Interviewer: The target is a bacteriocin immunity protein from Lactiplantibacillus: MCNVKSEVQGIIQDLYQELAPTAANQEIRAALLKAHQQLKQAPQLDHALIKRLTNDVTYNIFTKQLRLTPTENLLVSELLSVSHRLSA

The starting binder is this nanobody: EVQLVESGGGLVQAGGSLRLSCAASGFIPSLGWTGWYRQAPGKQRVVVASINSGGNANYANSVKGRFTISRDNAKNTVYLQMNSLKPEDTAVYYCARIVFFGGSQTFSWGQGTQVTVSS

Predicted complex (target, then binder):
């Protein structure tokens, strides 16, 4: 079991790499890149940042009705799971 | 699979209020978004209010301050309180839900409920 910061950083990096650089994915990819940079600069995991990122990603998928690949959906599910754990 | 049942639509005069309900049945996922879309005659279906499992709500600008989305987890129901209704709010309102489970996403729609606001 890794620490939560390393787990989140891995999920963000993998999801960014999996999402094709299309117009439909642009907002999600931008949010992931921003979160990656912010986490890299911070010595400790910012729980609020992860909650905001997770909400932004899933909201975009919902409102744009995006159809993700199974790999992309798994990474989103992992991000949701981490975010839920951090809220408890 | 989640099944969504809307209720609460009807005819109301401008300035009036209605409360829509969206009850979910079947497997009850803990992670996702539930929201309300509306489709006015001759127009595209658009999202007007959404709420996630954590209680965070988003609204379209056209309904901010007038509509409130809320959830009752015990009843697996999401509500849309619609106040200060305008003729422009006339539409079929659809409940929609997205759930992420494993490597899958499931997007579900209700049958729709008519809201008619007379001037």

All structures and binding effects here are computed predictions, not measurements.

True or false: Ile98Asp in the binder strengthens predicted binding.

Designer: False; predicted binding gets far weaker. Ile98, in CDR3, rests against the target's Phe62. Aspartate still reaches that ring, but a charged group is probably a poor substitute for hydrocarbon there. The binder's Gln105 also loses its hold on target Asn73.

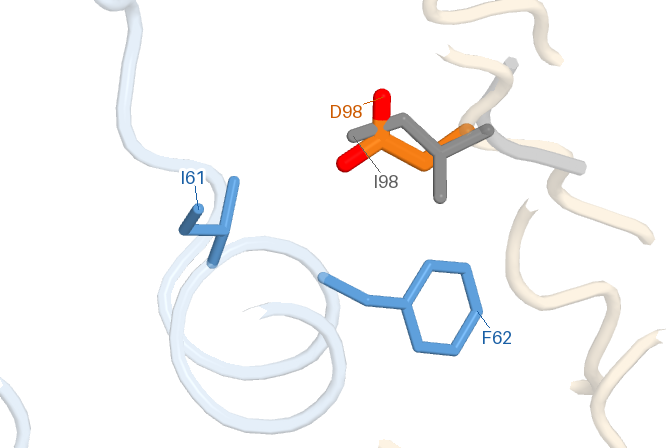
Ile98Asp, with the old side chain in gray, the new one in orange, and target residues Ile61 and Phe62 in blue. In every panel, a dashed line is a polar contact in that particular model; some don't hold up in repeat predictions, and the text doesn't count them.

Interviewer: Does Ala96Ile give the target a stronger partner than the parent sequence?

Designer: No, a much weaker one is predicted. Ala96, in CDR3, also touches the target's Phe62. The mutant cannot be placed reliably on the target, so I can only infer that isoleucine crowds a space suited to a methyl group.

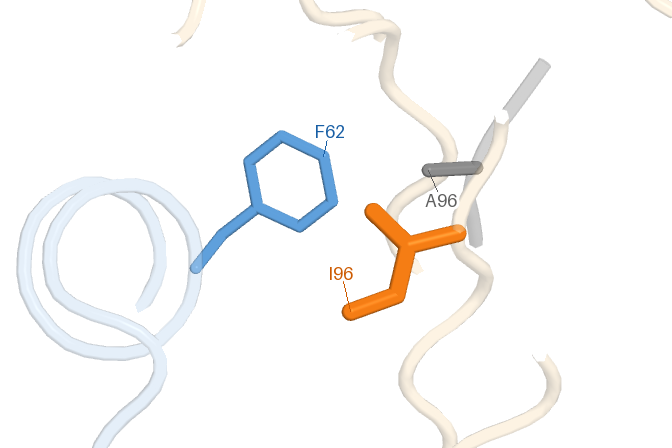
Ala96Ile beside target Phe62.

Interviewer: Does the Gly35Asn mutant bind more tightly or more loosely?

Designer: Far more loosely, by prediction. Gly35, in CDR1, only grazes the target's Phe62, and no dependable binding arrangement emerges with asparagine. Having no side chain here may leave room for the ring.

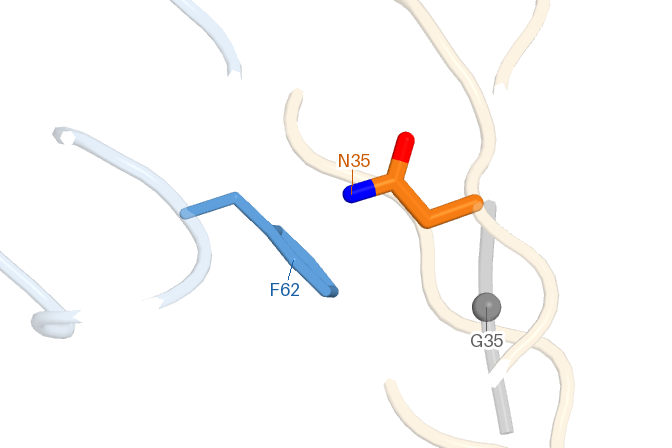
Gly35Asn beside target Phe62.

Interviewer: How does Trp33Tyr fare against the parent sequence?

Designer: It is predicted to fare far worse. Trp33, in CDR1, lies across the target's helical residues Asn55, Thr58, Tyr59 and Phe62, hydrogen bonding to Thr58. Tyrosine is also aromatic and can hydrogen bond, but the mutant's placement is too uncertain to show why that is not enough.

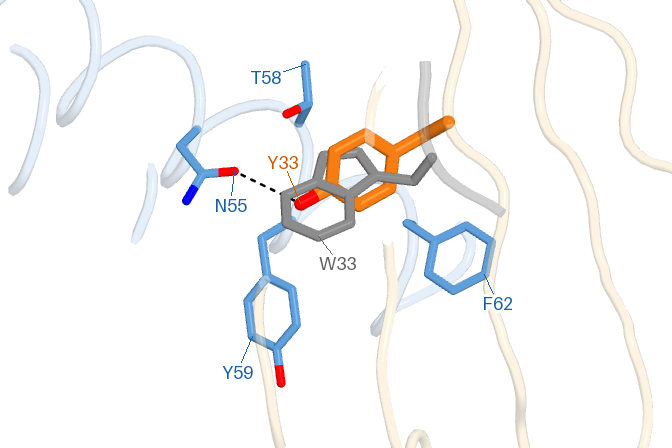
Trp33Tyr with target Asn55, Thr58, Tyr59 and Phe62.

Interviewer: True or false: Trp33Phe strengthens binding.

Designer: False; computed binding is far weaker, again without a trustworthy complex. Phenylalanine cannot supply the hydrogen bond to target Thr58. Since tyrosine's hydroxyl offers no rescue, though, ring shape may be the larger problem.

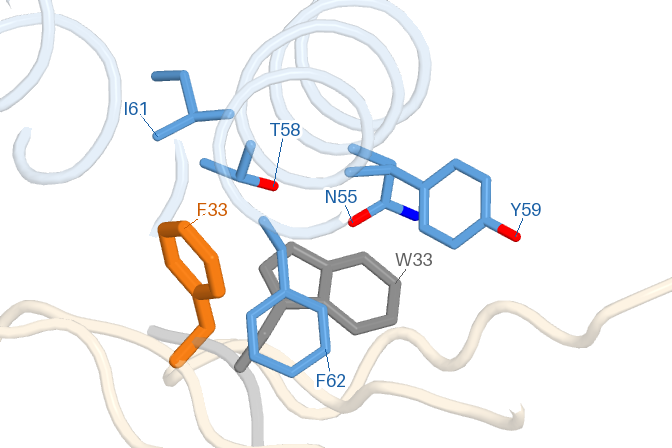
Trp33Phe with target Asn55, Thr58, Tyr59, Ile61 and Phe62.

Interviewer: Do Trp33Tyr and Phe100Ser together make a stronger partner?

Designer: No, a far weaker one in the predictions. Phe100, in CDR3, sits against the target's Thr58, Ile61, Val76 and Leu80, a mostly hydrophobic patch that serine would probably cover poorly. But this mutant has no reliable placement, and Trp33Tyr is very damaging alone, so serine's share is unknown.

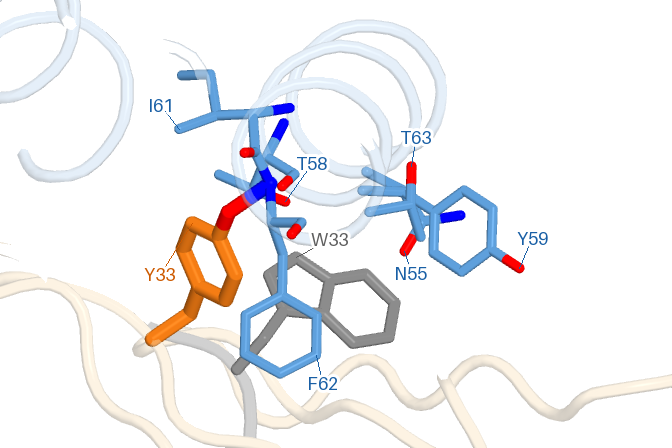
Trp33Tyr in the double mutant, with target residues including Thr58, Tyr59 and Phe62.

Interviewer: Does Trp33Ile bind more tightly or more loosely than the parent sequence?

Designer: More tightly, as modelled, and it becomes the parent sequence. Isoleucine keeps contact with the target's Thr58 and Phe62 but gives up Asn55, Tyr59 and the hydrogen bond. The binder's Asn52 and Asn56 lose their hydrogen bonds to target Asn55 too. In exchange, binder Leu31 reaches target Ser77, framework Val47 meets target Phe62, and framework Tyr37 hydrogen bonds to target Gln65. A compact, branched side chain may let the surrounding surfaces settle together.

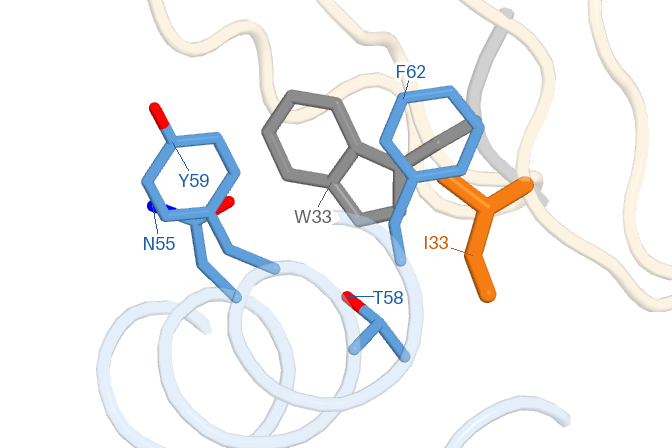
Trp33Ile with target Asn55, Thr58, Tyr59 and Phe62.

Interviewer: How does Asn52Thr combined with Phe107Ala fare?

Designer: It fares worse in the predictions. Asn52, in CDR2, now hydrogen bonds to the target's Thr58 and touches its Leu80, while Phe107, in CDR3, leans on the target's loop residue Gln65. Both replacements are shorter and make only glancing contact. Either loss could be responsible.

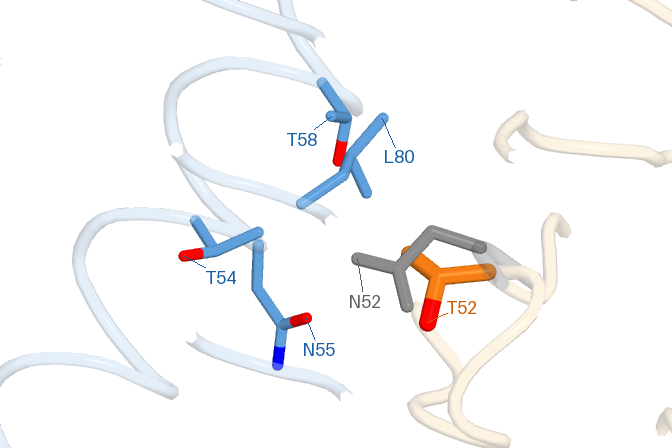
Asn52Thr with target Thr54, Asn55, Thr58 and Leu80.

Interviewer: True or false: Gly103Asp strengthens binding.

Designer: False; predicted binding is essentially unchanged. This CDR3 position keeps its backbone hydrogen bond to target Asn73 and adds contact with target Pro70, while the binder's Asn52 slips off target Leu80. The changes may offset each other, and the parent sequence keeps glycine.

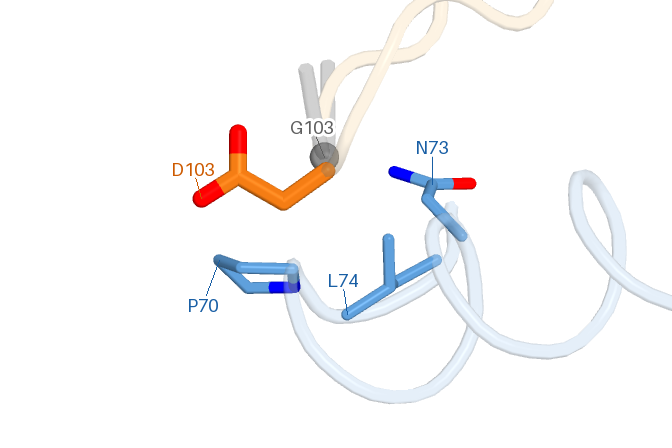
Gly103Asp with target Pro70, Asn73 and Leu74.

Interviewer: Does Thr34Ala give the target a stronger partner?

Designer: No, an equivalent one by prediction, so it is not kept. Either residue at this CDR1 position only brushes the target's Phe62, suggesting that threonine contributes little to the interface.

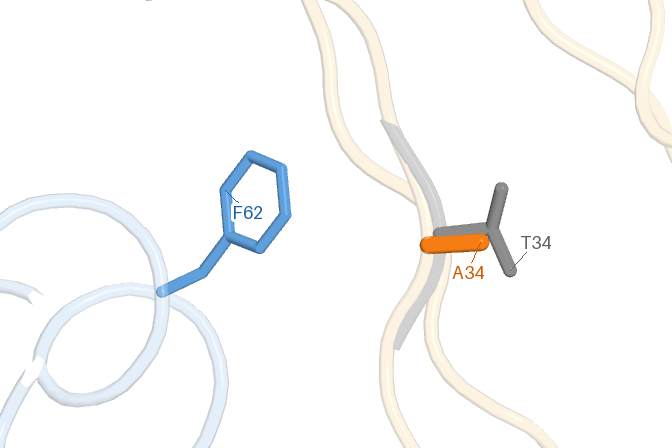
Thr34Ala near target Phe62.

Interviewer: With Ile33Val and Gly103Asp together, is binding tighter or looser?

Designer: It is predicted to be tighter, and both mutations enter the parent sequence. Valine, one carbon smaller, still contacts the target's Thr58 and Phe62. Asp103 meets target Pro70 but loses the backbone hydrogen bond to Asn73. The binder's Tyr37 gains a hydrogen bond to the backbone of target Thr63, and its Phe100 reaches target Leu68 and Ser77. Since Gly103Asp alone is neutral, valine probably matters, either by itself or in combination with aspartate.

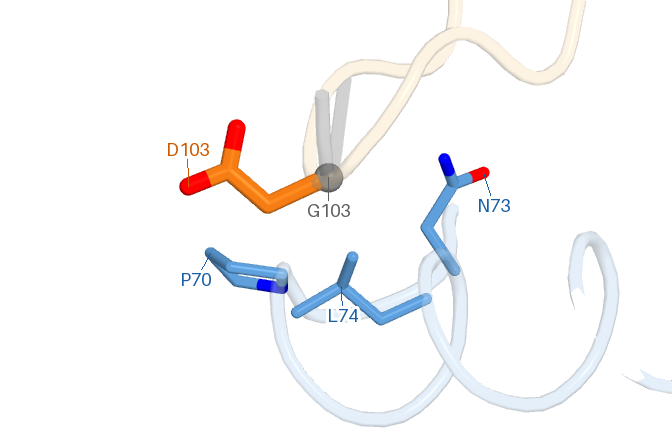
Gly103Asp in the double mutant, with target Pro70, Asn73 and Leu74.

Interviewer: How does Val33Phe with Asn52Ser fare?

Designer: Far worse, according to the predictions. Phe33 adds contact with target Tyr59, and Ser52 hydrogen bonds to target Asn55 instead of Thr58. CDR3 gains hydrogen bonds, but the binder's Leu31, Val47 and Ser53 lose contacts with the target's Ser77, Phe62 and His84, respectively. A ring at position 33 may disturb the fit, consistent with Trp33Phe, though this pair does not separate the two mutations.

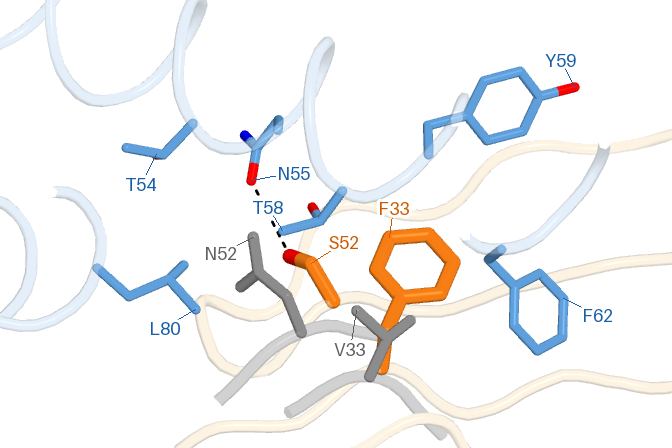
Val33Phe and Asn52Ser with target residues including Asn55, Thr58, Tyr59 and Phe62.

Interviewer: True or false: Val99Ser strengthens binding.

Designer: True, predicted binding improves, and serine joins the parent sequence. Neither residue at this CDR3 position touches the target consistently, so direct contact does not explain the gain. The backbone of binder Gly102 gains a hydrogen bond to target Ser77, and binder Asn52 settles against target Thr58, while binder Phe100 leaves target Leu68, Asn73 and Ser77. Serine may change how the loop sits.

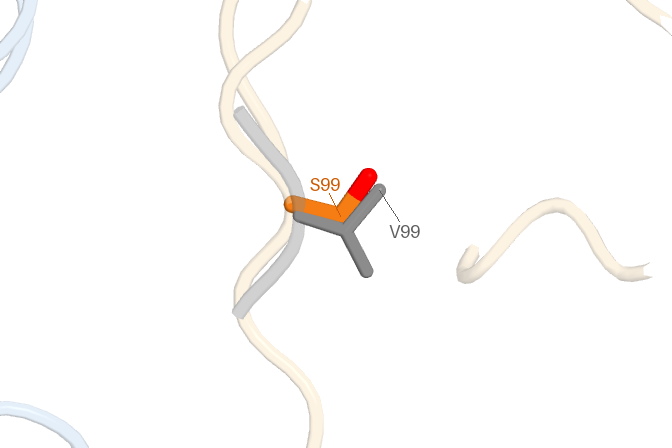
Val99Ser, with no target residue close enough to be drawn.

Interviewer: Does Ser50Arg make a stronger partner than that parent sequence?

Designer: No, a far weaker one is expected. Ser50, in CDR2, lies against the target's Phe62. No convincing complex emerges with arginine, whose long, charged side chain plausibly cannot fit beside the ring.

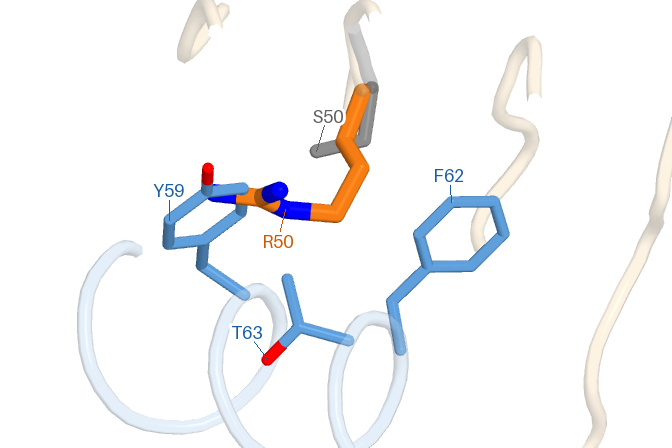
Ser50Arg laid onto the parent sequence's pose, with target Tyr59, Phe62 and Thr63.

Interviewer: Does Asn58His bind more tightly or more loosely?

Designer: More loosely, as computed. Asn58, in CDR2, hydrogen bonds to the target's Asn55 and rests on its Tyr59. Histidine keeps only the Tyr59 contact. The backbone of binder Ala57 picks up a bond to Asn55, but binder Asn56 loses its bond to target Lys51, and binder Gly102 loses those to target Asn73 and Leu74. The smaller amide seems to suit this polar network better.

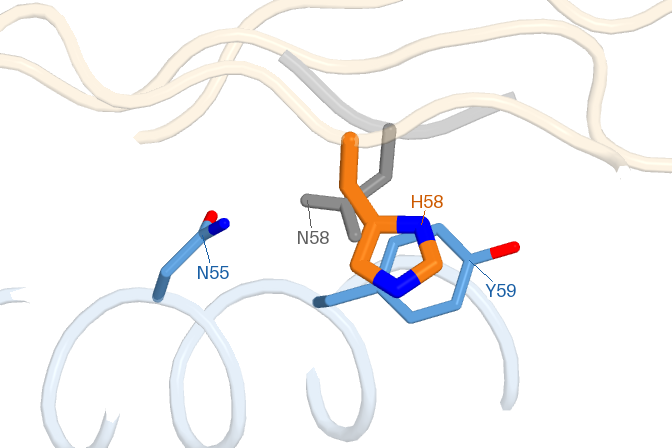
Asn58His with target Asn55 and Tyr59.

Interviewer: How does Asn56Thr fare?

Designer: About equally in the predictions, so asparagine stays. Asn56, in CDR2, touches the target's Lys51 and Asn55 and hydrogen bonds to the Lys51 backbone. Threonine retains only the Asn55 contact, which suggests that this hydrogen bond is dispensable.

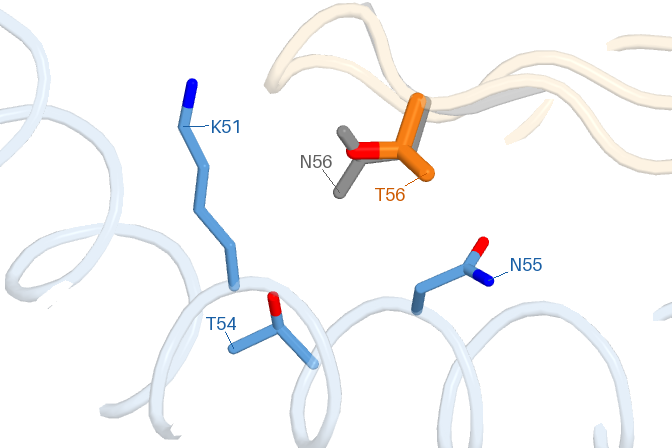
Asn56Thr with target Lys51, Thr54 and Asn55.

Interviewer: Which sequence comes out best overall?

Designer: The one carrying Trp33Val, Val99Ser and Gly103Asp relative to the start. It has a confidently modelled interface and is predicted to bind far better than the starting nanobody: EVQLVESGGGLVQAGGSLRLSCAASGFIPSLGVTGWYRQAPGKQRVVVASINSGGNANYANSVKGRFTISRDNAKNTVYLQMNSLKPEDTAVYYCARISFFGDSQTFSWGQGTQVTVSS

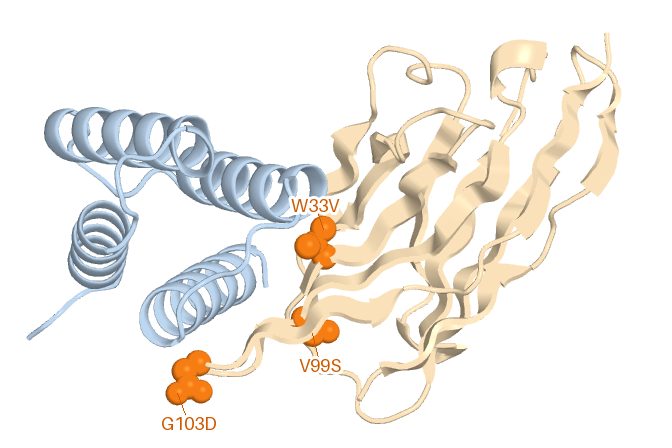
The whole final complex, with the target pale blue, the binder pale orange, and side chains that differ from the start as orange spheres.

Interviewer: What does this target want from a binder?

Designer: The predictions favor a close, uncharged fit around the target's Phe62, supplied by the binder's Val33, Tyr37, Val47, Ser50, Ala96 and Ile98. Position 33 does best with a compact, branched hydrophobic residue, positions 35, 50 and 96 with small residues, and position 98 with isoleucine over aspartate.

Around that core, the favored design lays binder Phe100 on target Ile61, Val76 and Leu80, and uses binder Asn52 and Asn58 to hydrogen bond to target Thr58 and Asn55. Its Gln105 and Phe107 engage the target loop from Gln65 to Leu68, while its CDR3 backbone bonds to target Asn73, Leu74 and Ser77. Serine is preferred to valine at binder position 99, and positions 34, 56 and 103 tolerate the substitutions tried.

The predictions argue against phenylalanine or tyrosine at binder position 33, histidine at 58, trimming 52 and 107 together, and adding bulk or charge beside the target's Phe62.